Client: My target is ribonuclease VapC from unclassified Lachnospiraceae.

Target sequence: MTLLADTNVFIKLEKGSKEEKAFIKSIMSKNDVVVCGVVRAELVHGARSEKNRREMQDFLDLFRPLDLESADWRTLGDQLYQYRTGGFTVPFTDAAIASIRMKYGIPVWANDRHFDMMKSVIPSLTVYRTEDLLTQ

Starting minibinder: SEPWPEEVARDLRERFDAELAAAGSRAERRAVIERFIRKAKAFMKLYFGDILFGGDASEYESDDPALLQRFRDFLAELERKLAEVLA

A model of the two together, with the target as the first chain:
Amino acid sequence: MTLLADTNVFIKLEKGSKEEKAFIKSIMSKNDVVVCGVVRAELVHGARSEKNRREMQDFLDLFRPLDLESADWRTLGDQLYQYRTGGFTVPFTDAAIASIRMKYGIPVWANDRHFDMMKSVIPSLTVYRTEDLLTQ
Amino acid sequence: SEPWPEEVARDLRERFDAELAAAGSRAERRAVIERFIRKAKAFMKLYFGDILFGGDASEYESDDPALLQRFRDFLAELERKLAEVLA
């Protein structure tokens, strides 16, 4: 199955427990895991040193990229407007990841209530939590 | 689609061969080889090691020893090629 990893997946891969890391690696060994440019930018922006920045870029280069195309930014703008007029403040990065997922029909790893709020506006949004993938 | 670890192994081989072939100078060849050493080490550190380790390939363990050996062999080839460029 193709999975779009969010930023938290990579944070847990770096700083998680031995069990969390082993589980994430098991999912990666059984699935096609992709990364979007929004997640890359967020992770690299958070780097603590030049060495850490380079290591993060080298690591993220190992993943197949999947991103919005030029025309898709119009759709993302409409979705962000729908969230705001629907009464929700949704981080731009979460909305962009969800838009990629909707375009390609790809599950996102998430444990963030913003995805729950976006699902209330766009019910076709599917989210897999890391623990939900354990039972497969 | 191909599982991610196997995709990485194939991609690193194919991209390295292509980029090394396109390199026109000793400096460019060195830069390509060094970059792919870093990529191979980044994968091995993440997938086969604990990310908190320093990334020494000799310390890695795996439930997939054949795949680990593929990466060890690739890294050894890269380091041999680097030594040749530096000679």
């Amino acid at each position: 199955m193709t999975l779009l990893a969010d930023t938290n997946v990579f944070i847990k891969l770096e700083k998680g427990s031995k069990e969390e890391k082993a589980f994430i690696k098991s999912i990666m060994s059984k699935n096609d895991v992709v990364v979007c440019g929004v997640v890359r930018a967020e992770l690299v922006h958070g780097a603590r040193s030049e060495k850490n920045r380079r290591e993060m870029q080298d690591f993220l280069d190992l993943f197949r990229p999947l991103d919005l195309e030029s025309a898709d930014w119009r759709t993302l703008g409409d979705q962000l407007y729908q969230y705001r007029t629907g009464g929700f403040t949704v981080p731009f990065t979460d909305a962009a990841i969800a838009s990629i997922r909707m375009k390609y029909g790809i599950p996102v790893w998430a444990n963030d209530r913003h995805f729950d709020m976006m699902k209330s506006v766009i019910p076709s949004l599917t989210v897999y939590r890391t623990e939900d993938l354990l039972t497969q | 689609s191909e599982p991610w670890p196997e995709e990485v192994a194939r991609d690193l081989r194919e991209r390295f061969d292509a980029e090394l072939a396109a390199a026109g100078s000793r400096a460019e060849r060195r830069a390509v080889i060094e970059r792919f050493i870093r990529k191979a080490k980044a994968f091995m550190k993440l997938y086969f090691g604990d990310i908190l380790f320093g990334g020494d390939a000799s310390e890695y363990e795996s439930d997939d020893p054949a795949l680990l050996q593929r990466f060890r062999d690739f890294l050894a080839e890269l380091e041999r090629k680097l030594a040749e460029v530096l000679a």

Consultant: All the structures and binding effects we discuss are computed, not measured.

Client: The first step puts glutamate in place of the binder's Pro3 and aspartate in place of its Leu12. I need something at least as good as the start. Does this qualify?

Consultant: No, it is predicted to fall short, with no reliable pose. Pro3 only grazes target Ser29, whereas Leu12 packs against target Leu62. A charge probably suits that greasy contact poorly, though either mutation could be responsible.

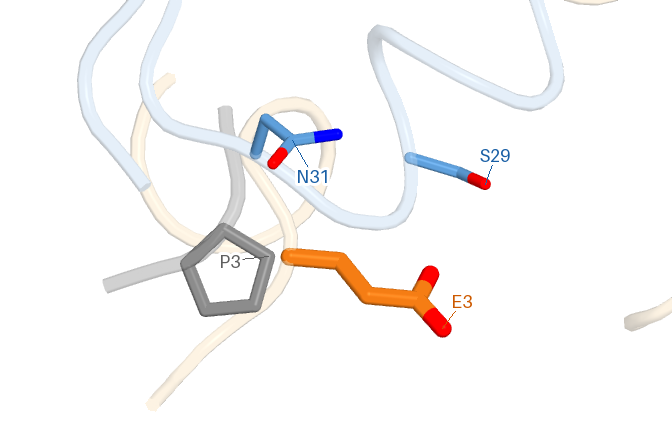
Glutamate in place of Pro3, overlaid on the earlier pose near target Ser29 and Asn31, with the old side chain gray, the new orange and target residues blue. Dashes in these pictures mark polar contacts in a single prediction; only those that persist from model to model count as bonds in the text.

Client: Is serine in place of both Pro3 and Ala42 predicted to make a better binder?

Consultant: No, it is predicted to be worse, and its placement is uncertain. Ala42 rests against target Asp58 and Phe59, where a hydroxyl may be unwelcome, but I cannot separate that from losing the proline.

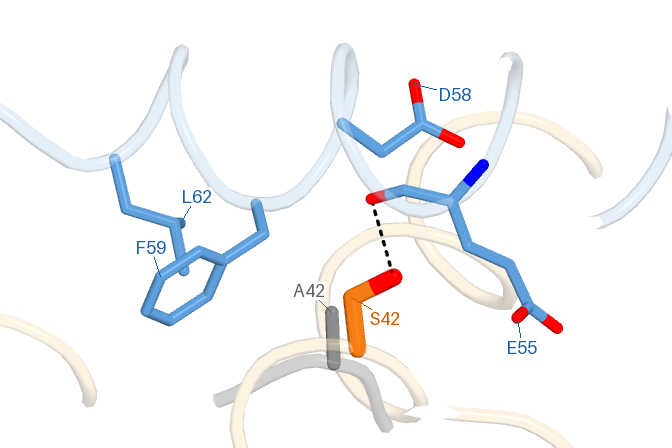
Serine in place of Ala42, with target Glu55, Asp58, Phe59 and Leu62.

Client: My colleague thinks glutamate in place of Val8, with isoleucine in place of Leu46, weakens binding. Is that so?

Consultant: The prediction agrees, and no convincing pose emerges. Val8 sits on target Leu62, while Leu46 packs against target Leu13 and Phe59. Either the added charge or isoleucine's branching near the backbone could disturb these nonpolar contacts.

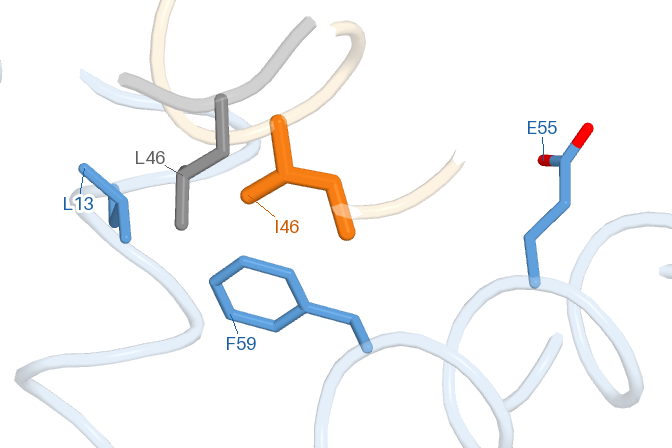
Isoleucine in place of Leu46, with target Leu13, Glu55 and Phe59.

Client: Is methionine in place of Ser1 likely to strengthen binding?

Consultant: No, it is probably neutral. Neither residue makes lasting contact with the target from this terminal position.

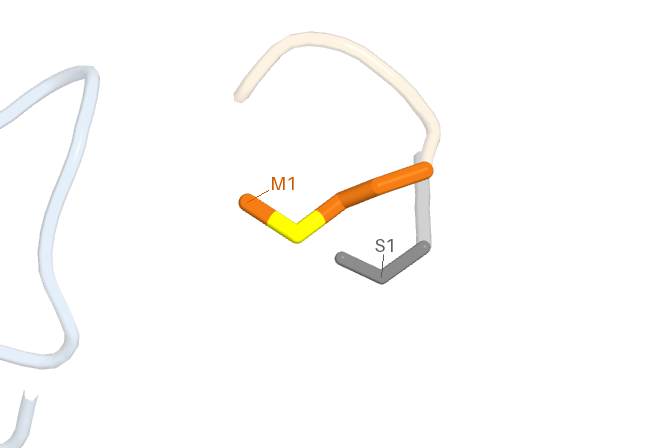
Methionine in place of Ser1, with the old binder overlaid on the new pose and no target residue close enough to draw.

Client: Does arginine in place of Val8 at least equal the best design so far?

Consultant: Yes, it is predicted to match it. Valine's packing on target Leu62 gives way to glancing contact with Leu62, Phe63 and Arg64. Binder Ala42 leaves target Phe59, but binder Leu52 reaches it, perhaps compensating. I keep the starting design.

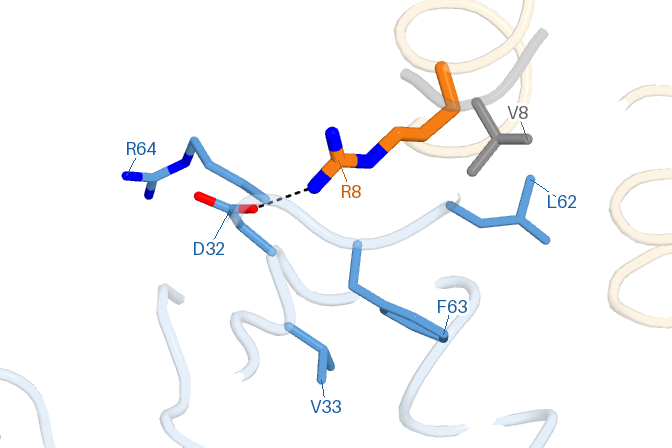
Arginine in place of Val8, with target Leu62, Phe63 and Arg64.

Client: Is glutamate in place of Arg38, plus serine in place of Tyr47, predicted to be better?

Consultant: No, it is predicted to be worse, without a dependable pose. Arg38 forms a salt bridge with target Asp58, which glutamate would likely repel. Tyr47 lies against target Lys25, and serine offers far less surface. Either loss could matter.

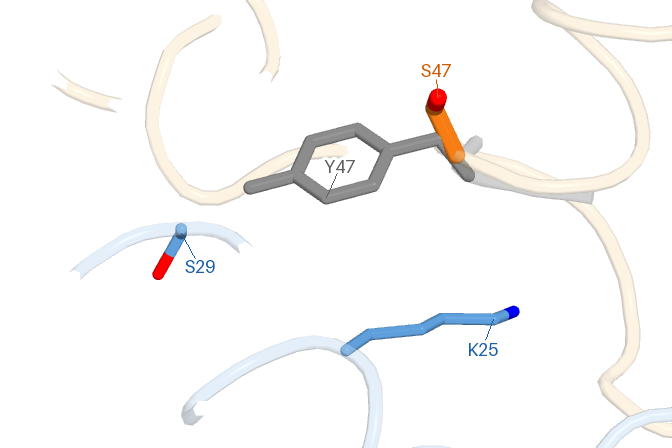
Serine in place of Tyr47, overlaid on the earlier pose near target Lys25 and Ser29.

Client: My colleague expects poorer binding with alanine in place of Pro3 and lysine in place of Val8. Do you?

Consultant: No, predicted binding is comparable. Alanine gives up a faint contact with target Ser29, and lysine only brushes target Leu62. The pose shifts, breaking binder Lys39's salt bridge with target Asp61 but bringing binder Ala42 onto target Leu62. Neither Pro3 nor Val8 seems essential.

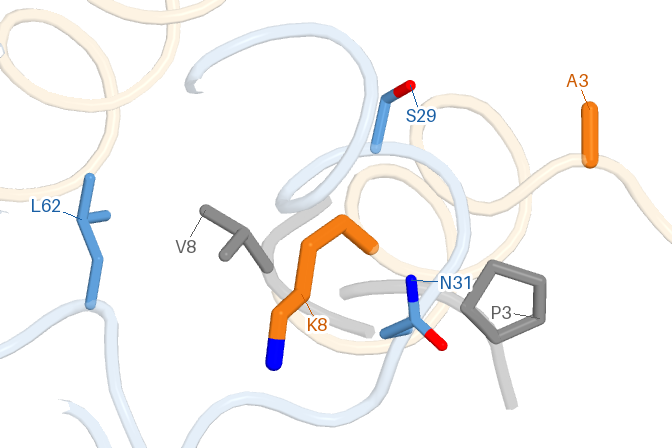
Lysine in place of Val8 and alanine in place of Pro3, with target Ser29, Asn31 and Leu62.

Client: Are alanine in place of Pro5 and methionine in place of Phe43 likely to help?

Consultant: No, the pair is probably neutral, although the binder docks differently. Position 5 loses target Ser29, and position 43 moves from target Leu62 to Met28 and Ser29. With the pose changed, this says little about either original contact.

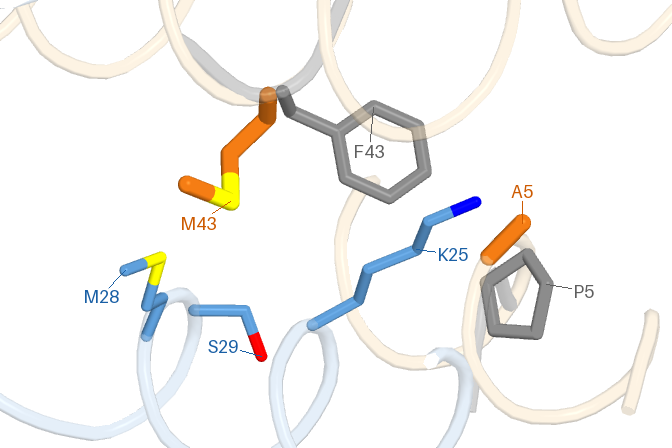
Methionine in place of Phe43 and alanine in place of Pro5, with the old binder overlaid on the new pose near target Lys25, Met28 and Ser29.

Client: Does methionine in place of Ser1, with tryptophan in place of Tyr47, measure up to the best design so far?

Consultant: Yes, it is predicted to surpass it by a wide margin. Tyrosine packs on target Lys25; tryptophan also hydrogen-bonds to it through the backbone and reaches target Met28. Binder Trp4 gains target Leu62, and binder Glu7 moves clear of the like-charged target Asp32. Met1 still makes no steady contact and looks neutral alone, so the larger ring is the likely cause. Both mutations carry forward.

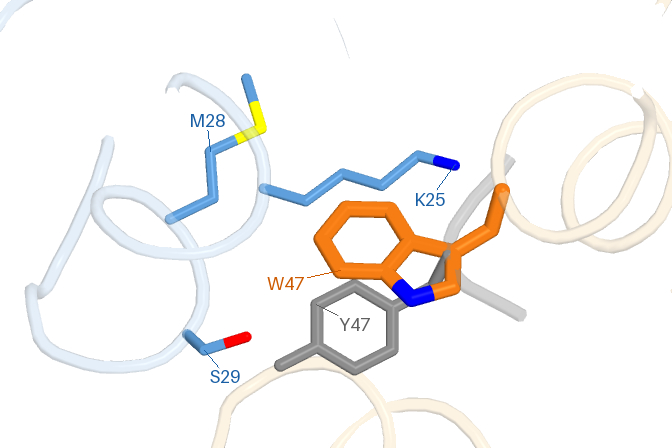
Tryptophan in place of Tyr47, with target Lys25, Met28 and Ser29.

Client: Is phenylalanine in place of Leu52 predicted to improve on that?

Consultant: No, it is predicted to be comparable. This loop position goes from no steady contact to packing on target Glu14, and binder Asp50 pairs with target Lys21. The contacts do not explain why no gain follows. Leucine stays.

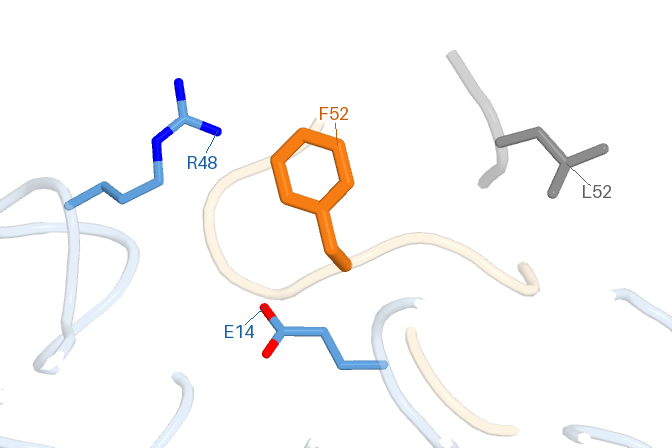
Phenylalanine in place of Leu52, with the old binder overlaid on the new pose near target Glu14 and Arg48.

Client: Is my colleague right that alanine in place of Lys45 binds more poorly?

Consultant: Yes, according to the prediction. In this design Lys45 forms a salt bridge with target Glu55. Alanine is short and uncharged, and nothing replaces that pairing, which probably explains the drop.

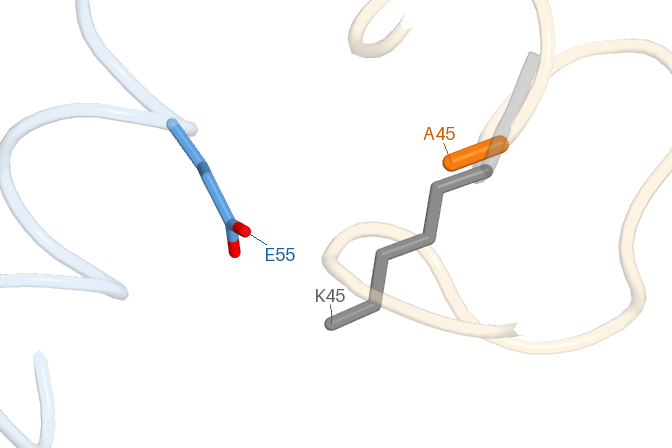
Alanine in place of Lys45, with target Glu55.

Client: Would leucine in place of Arg38 and glutamate in place of Asp50 likely strengthen binding?

Consultant: No, they probably weaken it greatly, leaving no trustworthy pose. Leucine cannot keep the salt bridge to target Asp58, while Asp50 has only a marginal contact with target Lys21. I suspect Arg38, since both variants lacking it fare badly, but neither isolates it.

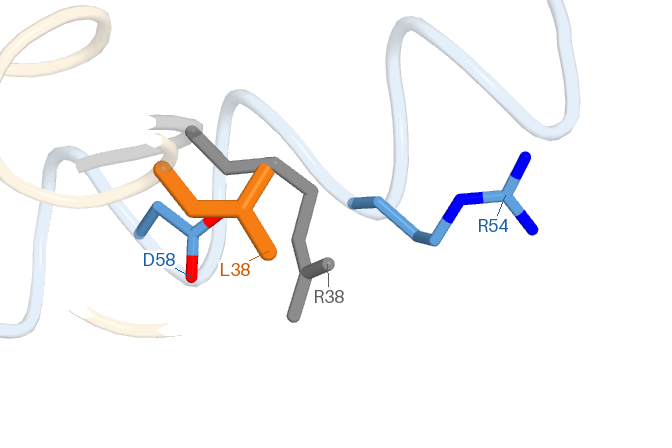
Leucine in place of Arg38, with target Arg54 and Asp58.

Client: Does phenylalanine in place of Leu46 clear the bar set by the best design so far?

Consultant: Yes, it is predicted to be far better. It keeps leucine's packing on target Leu13 and Phe59 and extends onto target Lys25 and Met28, so the broad ring appears to fill this largely hydrophobic patch more fully. The pose shifts: binder Ala42 lifts off, and Trp4 trades backbone hydrogen bonding with target Ser29 for Met28 and Asn31. Phe46 carries forward.

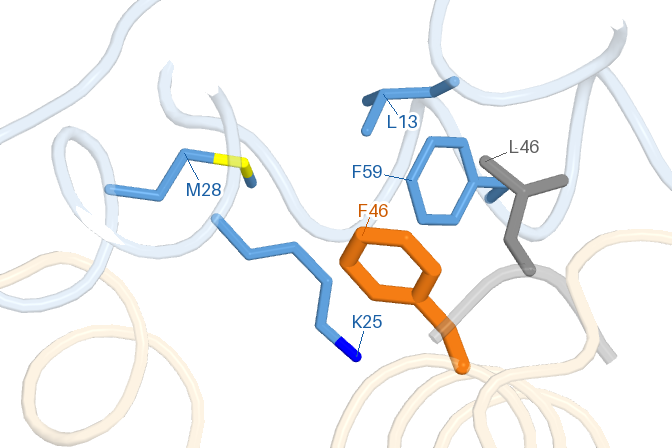
Phenylalanine in place of Leu46, with target Leu13, Lys25, Met28 and Phe59.

Client: Is glutamate in place of Lys39 predicted to be the better binder?

Consultant: No, it is predicted to be much worse. The salt bridge to target Asp61 disappears, and glutamate hardly meets Asp61 or neighboring Leu62. A negative charge beside this acidic stretch is probably costly, even though binder Lys45 regains its pairing with target Glu55.

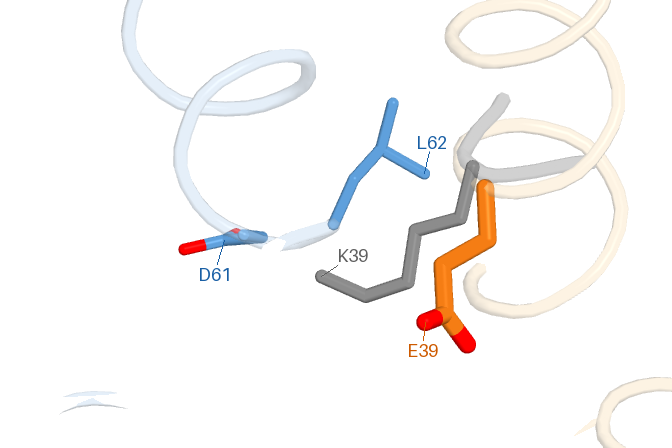
Glutamate in place of Lys39, with target Asp61 and Leu62.

Client: My colleague predicts weaker binding from lysine in place of Met1 and serine in place of Phe46. What is your opinion?

Consultant: It is indeed predicted to be far weaker. Of the ring's contacts, serine keeps only target Phe59, and the pose shifts, undoing binder Trp4's backbone bonds to target Met28 and Asn31. Met1 merely skims target Thr2 and Asp32, so I suspect the lost ring, though the mutations come together.

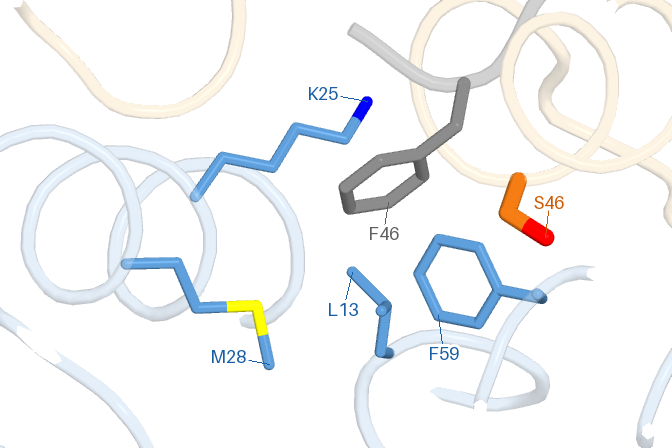
Serine in place of Phe46, with target Leu13, Lys25, Met28 and Phe59.

Client: Are isoleucine in place of Trp4 and methionine in place of Phe46 likely to tighten binding?

Consultant: No, they probably loosen it. Isoleucine preserves the backbone bonds but loses target Leu62. Methionine holds target Leu13 and Phe59 but lets go of Lys25 and Met28. Staying hydrophobic seems insufficient, though I cannot say which ring is missed more.

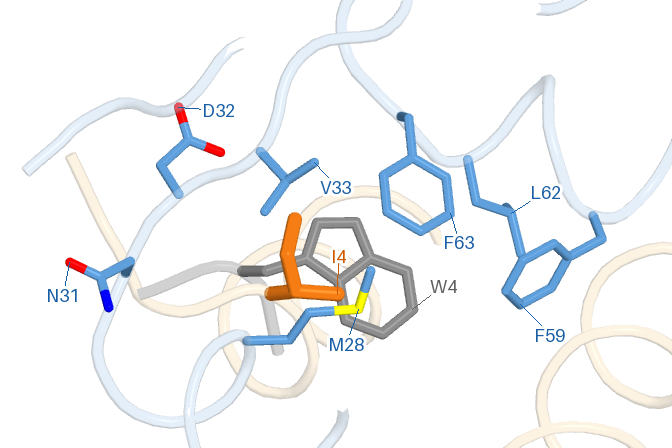
Isoleucine in place of Trp4, with target Met28, Asn31, Val33, Leu62 and Phe63.

Client: With leucine in place of Lys39 and asparagine in place of Lys45, is the binder at least as good?

Consultant: Yes, it is predicted to be better. Leu39 packs against target Asp58, while binder Arg35 takes over the salt bridge to target Asp61. Position 39 therefore seems not to need a positive charge. Asn45 makes no steady contact, but Lys45 scarcely reaches target Glu55 in the best design so far, so there may be less to lose than with the earlier alanine. Neither mutation gets sole credit, and both carry forward.

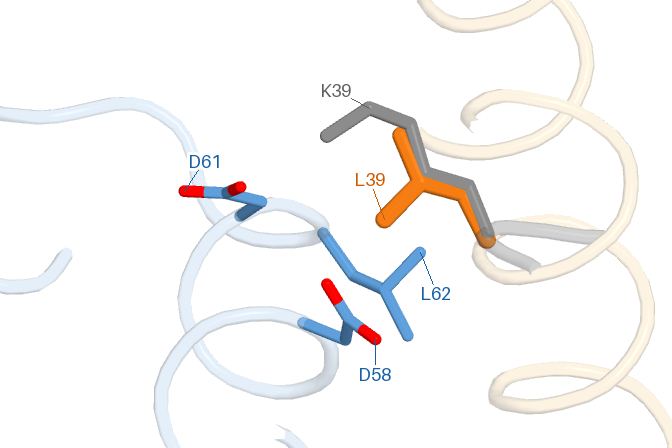
Leucine in place of Lys39, with target Asp58, Asp61 and Leu62.

Client: Is tyrosine in place of Arg35 predicted to do better?

Consultant: No, it is predicted to be comparable. Tyrosine replaces the salt bridge to target Asp61 with a hydrogen bond and packing, and binder Leu39 also settles against that aspartate. A neutral donor apparently serves too, but Arg35 stays.

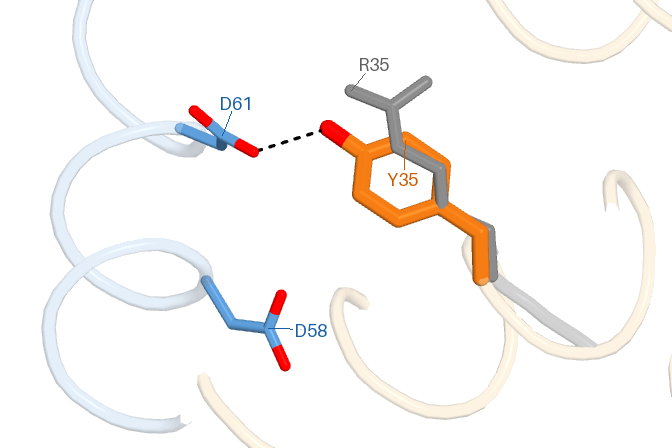
Tyrosine in place of Arg35, with target Asp58 and Asp61.

Client: My colleague thinks tyrosine in place of Glu7 and alanine in place of Leu52 weaken binding. Is that true?

Consultant: No, predicted binding is about the same. Position 7 exchanges a slight contact with target Asp32 for packing on Phe63 and Arg64. Position 52 keeps target Leu13 but loses Glu14 and Phe59. Gain and loss may cancel, and I keep neither mutation.

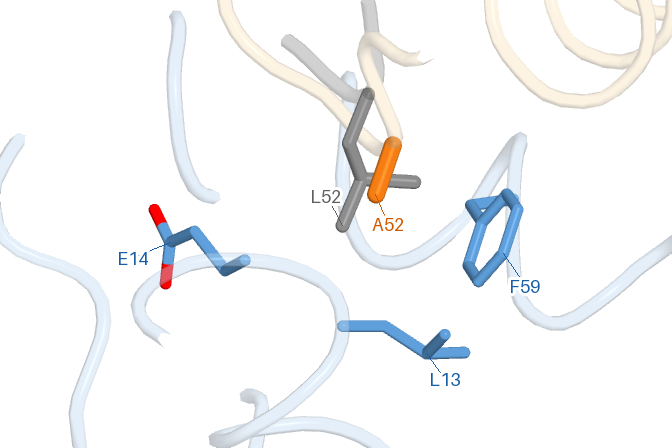
Alanine in place of Leu52, with target Leu13, Glu14 and Phe59.

Client: Which design comes out best overall?

Consultant: The one carrying Met1, Leu39, Asn45, Phe46 and Trp47. It is predicted to bind far better than the start, with a confidently modelled interface.

Final sequence: MEPWPEEVARDLRERFDAELAAAGSRAERRAVIERFIRLAKAFMNFWFGDILFGGDASEYESDDPALLQRFRDFLAELERKLAEVLA

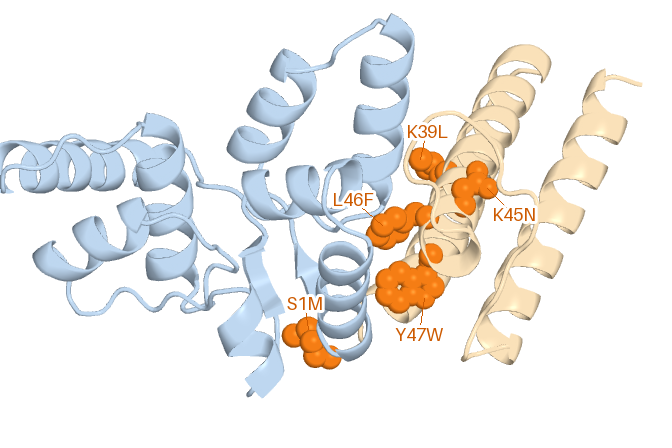
The final complex, with the target pale blue, the binder pale orange and side chains that differ from the start as orange spheres.

Client: What does this target want from a binder?

Consultant: Above all, the predictions favor large aromatics on the binder's second helix: phenylalanine at 46 against target Leu13, Lys25, Met28 and Phe59, and tryptophan at 47 over target Lys25, Met28 and Ser29. Binder Trp4 extends that surface to target Val33, Leu62 and Phe63 while bonding through its backbone, and the nonpolar Leu12 and Phe43 also cover target Leu62.

Along the target's acidic edge, they favor arginine at binder position 38 for Asp58, arginine or tyrosine at 35 for Asp61, and leucine at 39 together with asparagine at 45. Binder positions 1, 8 and 52 look more forgiving.

The predictions argue against glutamate at 39, and against removing Lys45 while it pairs with target Glu55. Less certainly, since these mutations come in pairs, they disfavor acids at 8, 12 or 38 and smaller side chains at 4, 46 or 47.